# Shaping a minibinder against a 2'-5' RNA ligase

Our starting design is an 89-residue minibinder with two helices and a four-stranded sheet. Its target is a 2'-5' RNA ligase from Methylovirgula sp. 4M-Z18. Every structure and outcome here comes from computation, with no affinity measured.

Target sequence: MFSICSILQVLGNRTMQVAAQQSFDFGETFSERPKNAERLFFAILLDAVTAHQVNRAGHRFVTAKGLAGRLHEPERLHISLHHVADLPRLRSKPIYAAGLAAAAVSQRPFEVTLNVIKSFGGIPRRGLRRLQYPLILPAESASLASFQARLGTAMVGTGLRASGHVVPHITLLYGDAPVAAEAIEPISFTVRDFVLVHSLRGLSRYELIGRWPLRA

Starting binder: MSEEEFRRFFEDVLKKLSELDPSDPEEVRELFREIRDFLEKLSKNLKFEIHLFSSSGPSSFNIVRADDGVVFVWLTSPNANMMVRIRPP

Computed backbone of the complex, before any changes:
Amino acid sequence: MFSICSILQVLGNRTMQVAAQQSFDFGETFSERPKNAERLFFAILLDAVTAHQVNRAGHRFVTAKGLAGRLHEPERLHISLHHVADLPRLRSKPIYAAGLAAAAVSQRPFEVTLNVIKSFGGIPRRGLRRLQYPLILPAESASLASFQARLGTAMVGTGLRASGHVVPHITLLYGDAPVAAEAIEPISFTVRDFVLVHSLRGLSRYELIGRWPLRA
Amino acid sequence: MSEEEFRRFFEDVLKKLSELDPSDPEEVRELFREIRDFLEKLSKNLKFEIHLFSSSGPSSFNIVRADDGVVFVWLTSPNANMMVRIRPP
């Protein structure tokens, strides 16, 4: 008879049945791995149709402007909601607290419209001599801001820290020059769930820990 | 017990969860008893918690193992969501 310890070791940290479950690159790469490489954060993922629309809009813009940089694959597109933890090892306590916080949030599905493309200001990147400029689509809305705040309150209620203020956005690439804000043909989608992500910083890989639907 | 047998048990739990009336305490107790009996068959010294949530969504489940040996089973269904936390002895 297998012991539960043997069964648990074989199962590992992989998810077995989630349509959005996959390893993908959030665009963060390091020459050496950071000390606390196990990152947990909440995010909204894009459905495949919307992700491909966004990717195509990004390609058109990059081509029209002659921009350098590699666009993220559609499967990597997301909106970050909250940082949860950076850990030397993946401990269960932050996962449990995050899961309880996520389950406590009551939020109806809401619309997001992406209609602007621009750069954020330059950021240093470890291992590179020059600044990098995230090319992004802002995703601000009253509903998203309210949802982010409710999730933050629930996180505090379970003993986690809520993230500081971050403008909600989708990152398309990290470029070598800033880009002024410009209108794009609007892309709209409905946020119907959100996820807890486990990322290995420096290896550009992550797994989905859990998914919580928004109530209809 | 094999990994496949473990997964199949929780796939069956997901089906039952999708048919559950979460406001009926007898149905909830019976489902919890089935899970307890299964986990106790694996090891009598396991500690676990079963959380039932009123939120709902399309059917799915995930199994996640943390580096401290704890396993989470996350179940989403149209009628209720469930999380099972399984701690090593």
């Amino acid at each position: 008879m297998f012991s539960i310890c043997s069964i648990l070791q074989v199962l590992g940290n992989r998810t077995m049945q989630v349509a959005a479950q996959q390893s993908f690159d959030f665009g963060e790469t390091f020459s050496e791995r950071p000390k606390n490489a196990e990152r947990l954060f909440f995010a909204i993922l894009l459905d495949a149709v919307t992700a491909h629309q966004v990717n195509r809009a990004g390609h058109r813009f990059v081509t029209a402007k002659g921009l350098a940089g590699r666009l993220h694959e559609p499967e990597r597109l997301h909106i970050s909601l909250h940082h949860v933890a950076d850990l030397p090892r993946l401990r269960s306590k932050p996962i449990y607290a995050a899961g309880l916080a996520a389950a406590a949030v009551s939020q109806r599905p809401f619309e997001v419209t992406l209609n602007v493309i621009k750069s954020f200001g330059g950021i240093p990147r470890r291992g590179l001599r020059r600044l990098q400029y995230p090319l992004i689509l802002p995703a601000e809305s009253a509903s998203l801001a309210s949802f982010q705040a409710r999730l933050g309150t629930a996180m505090v209620g379970t003993g986690l820290r809520a993230s500081g203020h971050v403008v909600p956005h989708i990152t398309l690439l990290y470029g070598d020059a800033p880009v002024a804000a410009e209108a794009i043909e609007p892309i709209s989608f409905t946020v119907r769930d959100f996820v807890l992500v486990h990322s290995l910083r420096g290896l550009s890989r992550y797994e989905l820990i859990g998914r919580w639907p928004l109530r209809a | 017990m094999s990994e496949e047998e473990f997964r199949r048990f929780f796939e069956d739990v997901l089906k039952k969860l999708s048919e559950l009336d979460p406001s009926d305490p007898e149905e909830v107790r019976e489902l919890f008893r089935e899970i307890r009996d299964f986990l106790e068959k694996l090891s009598k010294n396991l500690k676990f918690e079963i959380h039932l949530f009123s939120s709902s969504g399309p059917s799915s489940f995930n199994i996640v193992r943390a580096d401290d040996g704890v396993v989470f089973v996350w179940l989403t269904s149209p009628n209720a969501n469930m999380m099972v936390r399984i701690r090593p002895p």

The binder's sheet lies against the target's helix bearing S92, I95 and Y96, and reaches across to the target's I209, W212 and P213. At one edge, binder loop residues D67 and D68 hydrogen-bond to the target's L90 and S92. The binder's helices meet the target's N-terminal helix around I4, I7 and L11.

In each round, a script mutates the best design so far, the incumbent, and the variant is compared with it.

## Round 1: R7M, S56M, A66Q and P89F

Binder A66, on the second strand, rests against the target's S92. The other three residues only brush the target: helix residue R7 at L11, and loop residues S56 at P213 and P89 at I4 and C5.

With these mutations, the incumbent is predicted to be the far better binder, so it stays. The variant finds no convincing placement. Crowding by the larger side chains is possible, but no single mutation can be blamed.

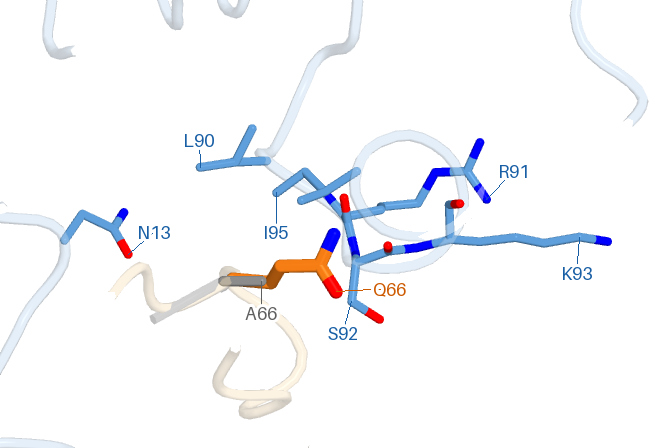
A66Q overlaid on the earlier pose near target L90, R91, S92 and I95, with the old side chain gray, the new one orange and target residues blue. These views use one predicted model apiece and draw its polar contacts as dashes; a bond that most other predictions lack is treated as absent in the text.

## Round 2: V64Q

Binder V64, also on the second strand, presses against the target's I209.

With glutamine in place, predicted binding is far worse, and we keep the incumbent. No reliable pose emerges. A long, flexible amide probably fits poorly where a compact, branched side chain meets the target's isoleucine.

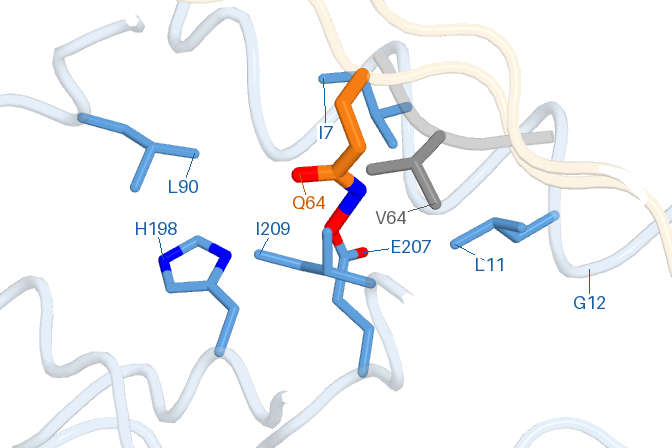
V64Q with target residues including L11, L90 and I209.

## Round 3: N62D, R65N, V71M and P88A

In the binder's sheet, N62 grazes target I209, R65 lies along target L8, Q9 and G12, and V71 contacts target L8. Binder loop residue P88 just reaches target C5.

This is probably a much worse binder, by the prediction, and it is set aside. Its position on the target is uncertain, leaving no contacts to show which mutation matters.

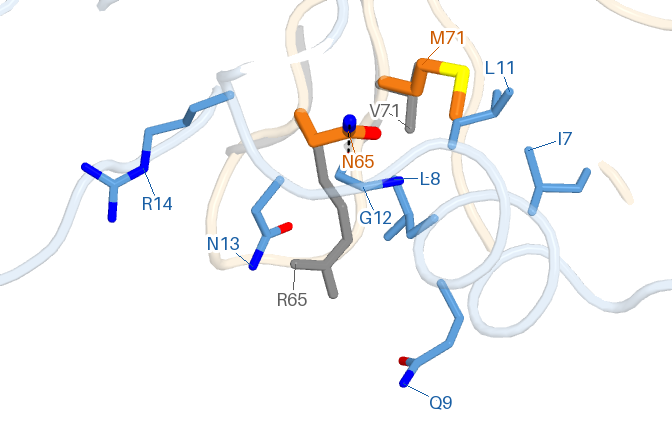
R65N and V71M beside target L8, Q9, L11 and G12.

## Round 4: W74F

Binder W74, on the third strand, sits against the target's G99 and W212.

Introducing phenylalanine raises predicted affinity, and W74F joins the incumbent. The pose shifts, and F74 contacts target I95, I209 and W212. Binder M83 gains target G99 and L100, while binder P58 loses its backbone hydrogen bond to target R211. The smaller aromatic ring may let the sheet settle more closely onto this hydrophobic patch.

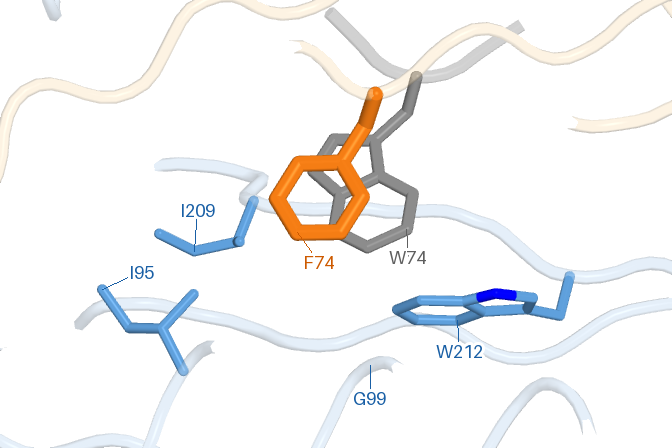
W74F among target I95, G99, I209 and W212.

## Round 5: R7A, S60Q, F74L and R85I

Binder R7 and S60 have no consistent target contact at this point. F74 touches target I95, I209 and W212, and R85, on the fourth strand, leans on target Y96.

The computed consequence for complex formation is a large loss, so the incumbent stands. In a shifted pose, L74 keeps only target I209. Binder I85 still meets target Y96, while A7 and Q60 make glancing contacts. Losing the ring at position 74 is a plausible cause, though this round cannot isolate it.

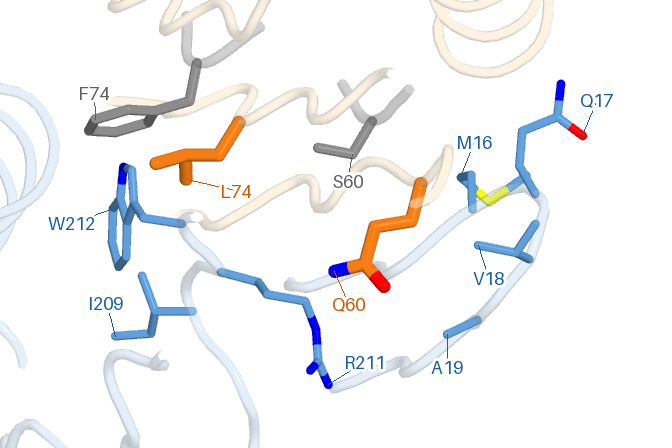
F74L and S60Q with target Q17, A19, I209, R211 and W212.

## Round 6: S56L

Binder S56 sits in a loop, lightly touching the target's P213.

With leucine here, the incumbent is expected to remain the better binder and is retained. L56 still only skims target P213, the pose moves, and binder D68 loses contact with target R91. The extra hydrophobic bulk seems to find nothing to bury itself against.

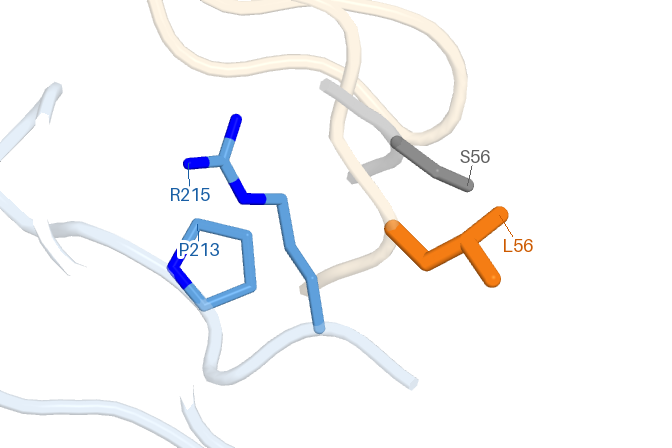
S56L near target P213 and R215.

## Round 7: D68N

Binder D68 nestles against the target's R91 and S92 and hydrogen-bonds to S92, including its backbone.

With asparagine in place, modelled binding is far weaker, and the mutation is dropped. N68 holds no lasting contact. The pose shifts, and binder D67 gains a salt bridge with target R89 but loses a hydrogen bond to the backbone of target L90. Since the two side chains are similar in size, charge probably matters: a carboxylate is a strong hydrogen-bond acceptor, well suited to the start of a helix beside an arginine.

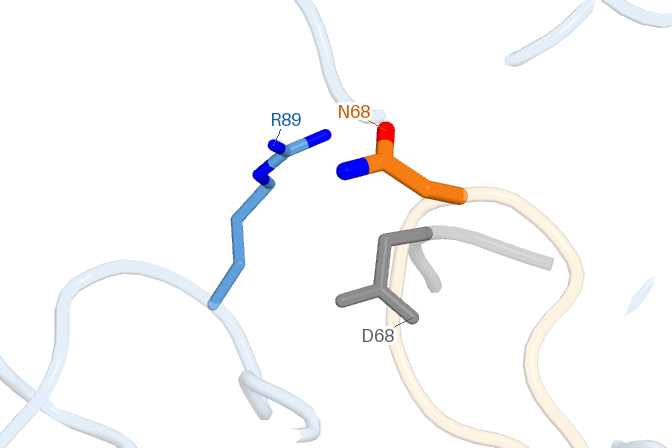
D68N near target R89, with the old binder overlaid on the new pose.

## Round 8: S54P

Binder S54, in the loop after the first strand, makes only faint contact with the target's R215.

The prediction marks this as a better binder, and S54P is carried forward. P54 now packs against target R215. As the pose adjusts, binder P58 regains its backbone hydrogen bond to target R211, and binder R65 pairs its backbone with target R14. Proline may stiffen the loop in a useful shape while offering its ring to the arginine's aliphatic stem.

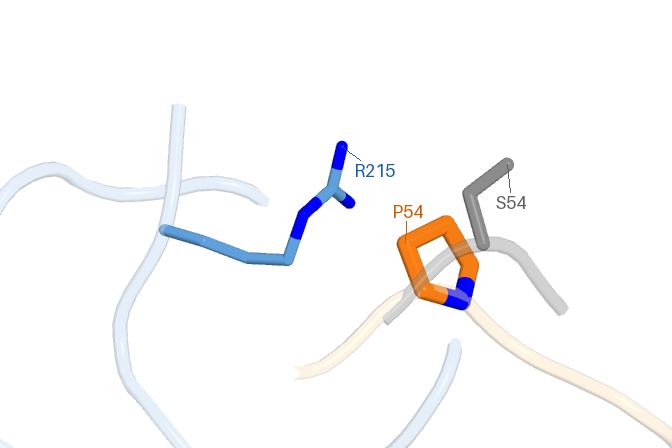
S54P beside target R215.

## Round 9: V70Q

Binder V70, on the third strand, rests on the target's S92.

Introducing glutamine lowers predicted affinity, so valine stays. Q70 keeps the contact and adds a hydrogen bond to target S92. However, binder R65 loses its backbone pairing with target R14, and binder D67 trades a hydrogen bond to target L90 for a salt bridge with target R89. The new polar contacts apparently do not repay the disturbance around them.

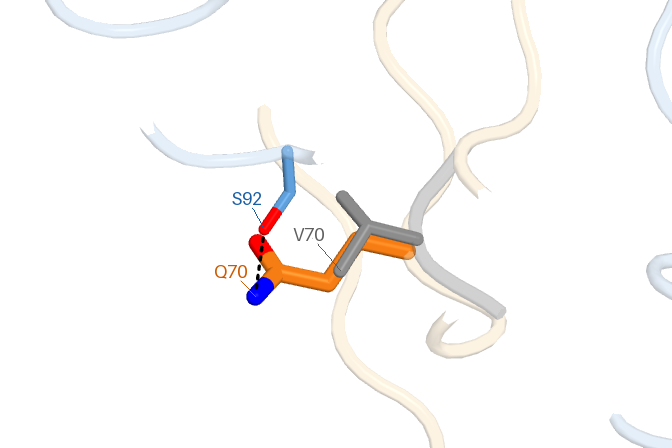
V70Q beside target S92.

## Round 10: R85K

Binder R85 lies against the ring of the target's Y96.

Computed complex formation shows little difference, and the incumbent is unchanged. K85 also lies against target Y96, whose hydrogen bond passes from binder H51 to E49. The contact probably depends on the side chain's hydrocarbon portion, which both residues supply.

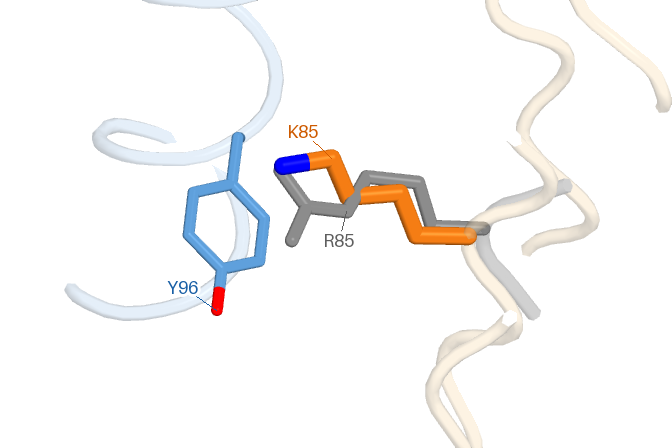
R85K beside target Y96.

## Round 11: N81W

Binder N81, on the fourth strand, skims the target's R211, W212 and P213.

With tryptophan here, the incumbent is predicted to bind better and keeps its place. W81 does pack against target A103 and W212, but the pose shifts and binder P54 comes away from target R215. The large ring may win its contacts by displacing the rest of the binder.

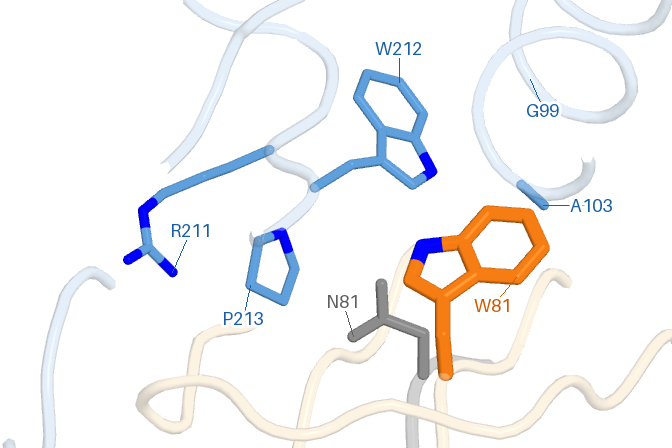
N81W among target G99, A103, R211, W212 and P213.

## Round 12: M83Y

Binder M83, further along that strand, fits against the target's Y96, G99 and L100.

With tyrosine in place, expected binding is far poorer, and methionine is kept. The variant has no dependable pose. Methionine can bend to follow a helix surface, whereas a rigid ring with a hydroxyl may be too bulky or too polar here.

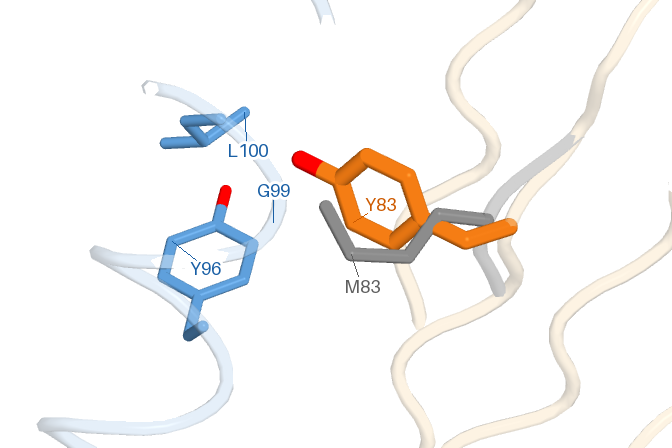
M83Y overlaid on the earlier pose beside target Y96, G99 and L100.

## Round 13: R7Y, E49D, F72N and F74M

Binder R7 grazes target M16, and E49, on the first strand, grazes target Y96. Binder F72 covers target S92, I95 and Y96, while F74 covers target I95, I209, G210 and W212.

The prediction is a much worse binder, which we leave behind. It cannot be placed with confidence. Removing both central aromatic rings is the likeliest explanation, although the four effects cannot be separated.

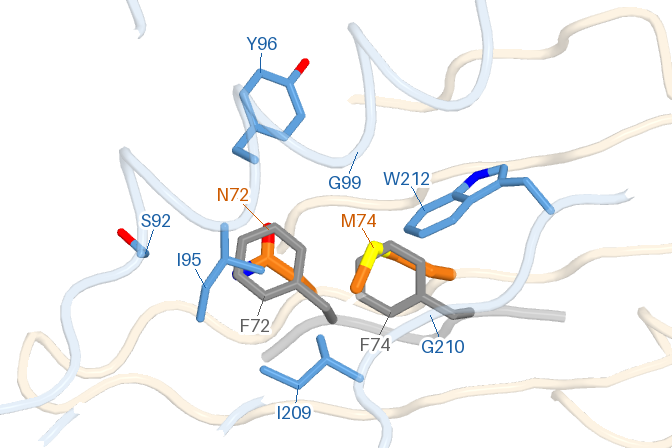
F74M and F72N with target S92, I95, Y96, I209 and W212.

## Round 14: V64T, R65P, A66T and R85M

On the binder's second strand, V64 touches target I209 and A66 touches target S92. Between them, R65 contacts target R14 and hydrogen-bonds to the backbones of target L8 and R14. Binder R85 rests on target Y96.

Introducing these mutations raises predicted affinity, and all four enter the incumbent. T64 keeps target I209, P65 meets target L11, and T66 spreads across target L90, R91 and S92. M85 stays on target Y96, which now hydrogen-bonds to binder E49 instead of H51.

Threonine preserves valine's branched shape at position 64, which may be why it is accommodated where glutamine is not. Broader packing at position 66 could also help, but the gain belongs to the set.

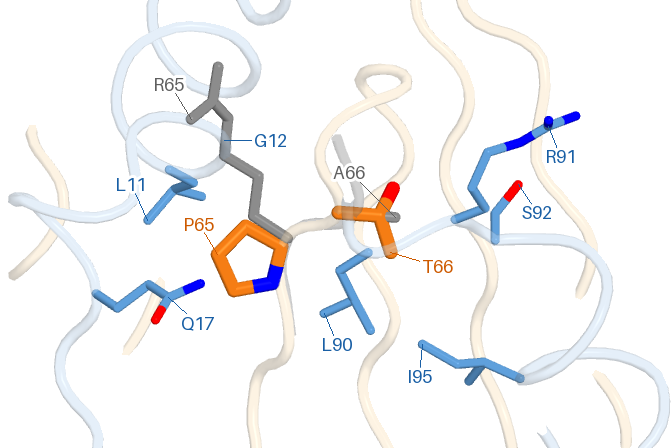
R65P and A66T near target L11, G12, L90, R91 and S92.

## Round 15: V71I

Binder V71, on the third strand, contacts the target's L8.

The computed effect on complex formation is about neutral, so valine remains. I71 reaches target I7 as well as L8, while binder L42 loses target I4. The gain and loss may simply cancel.

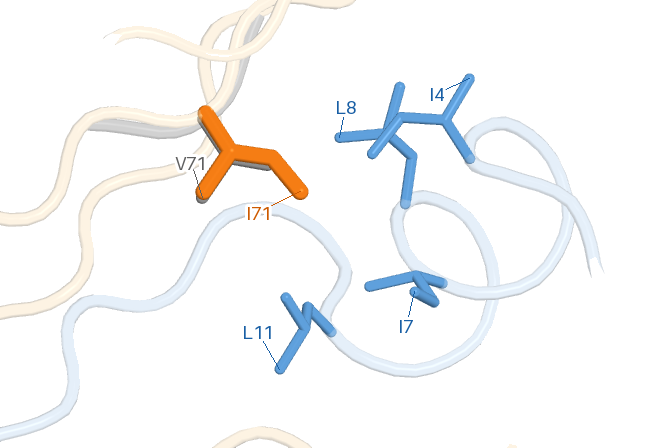
V71I among target I4, I7, L8 and L11.

## Round 16: L46D

Binder L46, in the loop after the second helix, leans on the target's I4.

With aspartate here, the incumbent is predicted to be roughly matched, and it stays. D46 hydrogen-bonds to the backbone of target I4, and binder L39 picks up packing on that residue, though binder D67 loosens its hold on target L90. This edge of the interface seems to accept either chemistry.

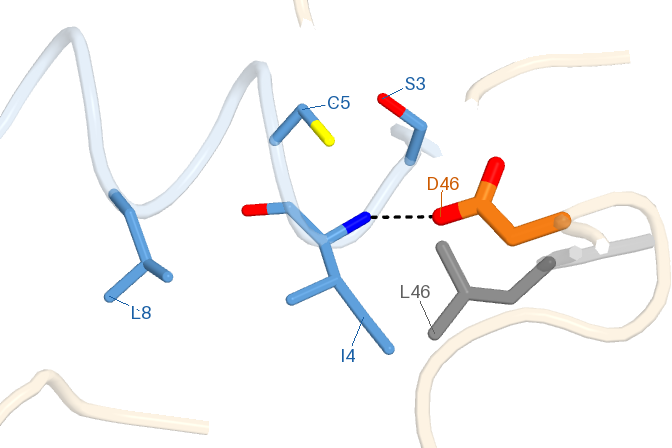
L46D near target S3, I4, C5 and L8.

## Round 17: E49H

Binder E49 now packs against the target's Y96 and hydrogen-bonds to it.

With histidine in place, predicted binding is about the same, so E49 is retained. H49 has no persistent target contact, but binder H51 resumes both the packing and the hydrogen bond with target Y96. That substitute partner probably explains the tolerance.

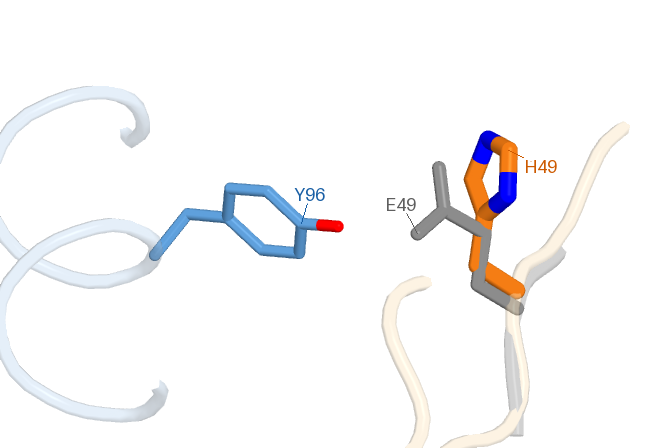
E49H near target Y96.

## The best design

The overall best comes from round 14 and carries S54P, V64T, R65P, A66T, W74F and R85M. It is predicted to bind far better than the starting design, with a confidently modelled interface.

Final binder: MSEEEFRRFFEDVLKKLSELDPSDPEEVRELFREIRDFLEKLSKNLKFEIHLFPSSGPSSFNITPTDDGVVFVFLTSPNANMMVMIRPP

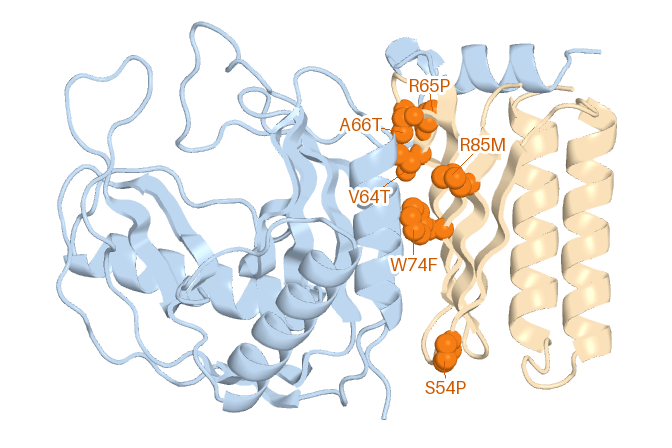
The final complex, with the target pale blue, the binder pale orange and side chains that differ from the start as orange spheres.

## What this target wants

The predictions favor a closely fitted hydrophobic center. Binder F72 and F74 cover the target's I95, Y96, I209 and W212, with phenylalanine preferred to tryptophan at 74. Flexible M83 suits target Y96 and L100. Binder position 85 accepts several long side chains against target Y96, whose hydrogen bond can come from either binder E49 or H51.

Around the target's R89 to S92, they favor keeping the binder's D67 backbone pairing and the charged D68, flanked by compact, branched residues at 66 and 70. A similarly compact side chain at binder position 64 suits target I209, and proline at 54 suits target R215. Binder positions 46 and 71, facing the target's N-terminal helix, allow some variation.

The predictions disfavor neutralizing binder D68, placing glutamine at 64 or 70, and adding bulk at 56, 81 or 83. On this target, a new contact appears worthwhile only when the rest of the interface still fits.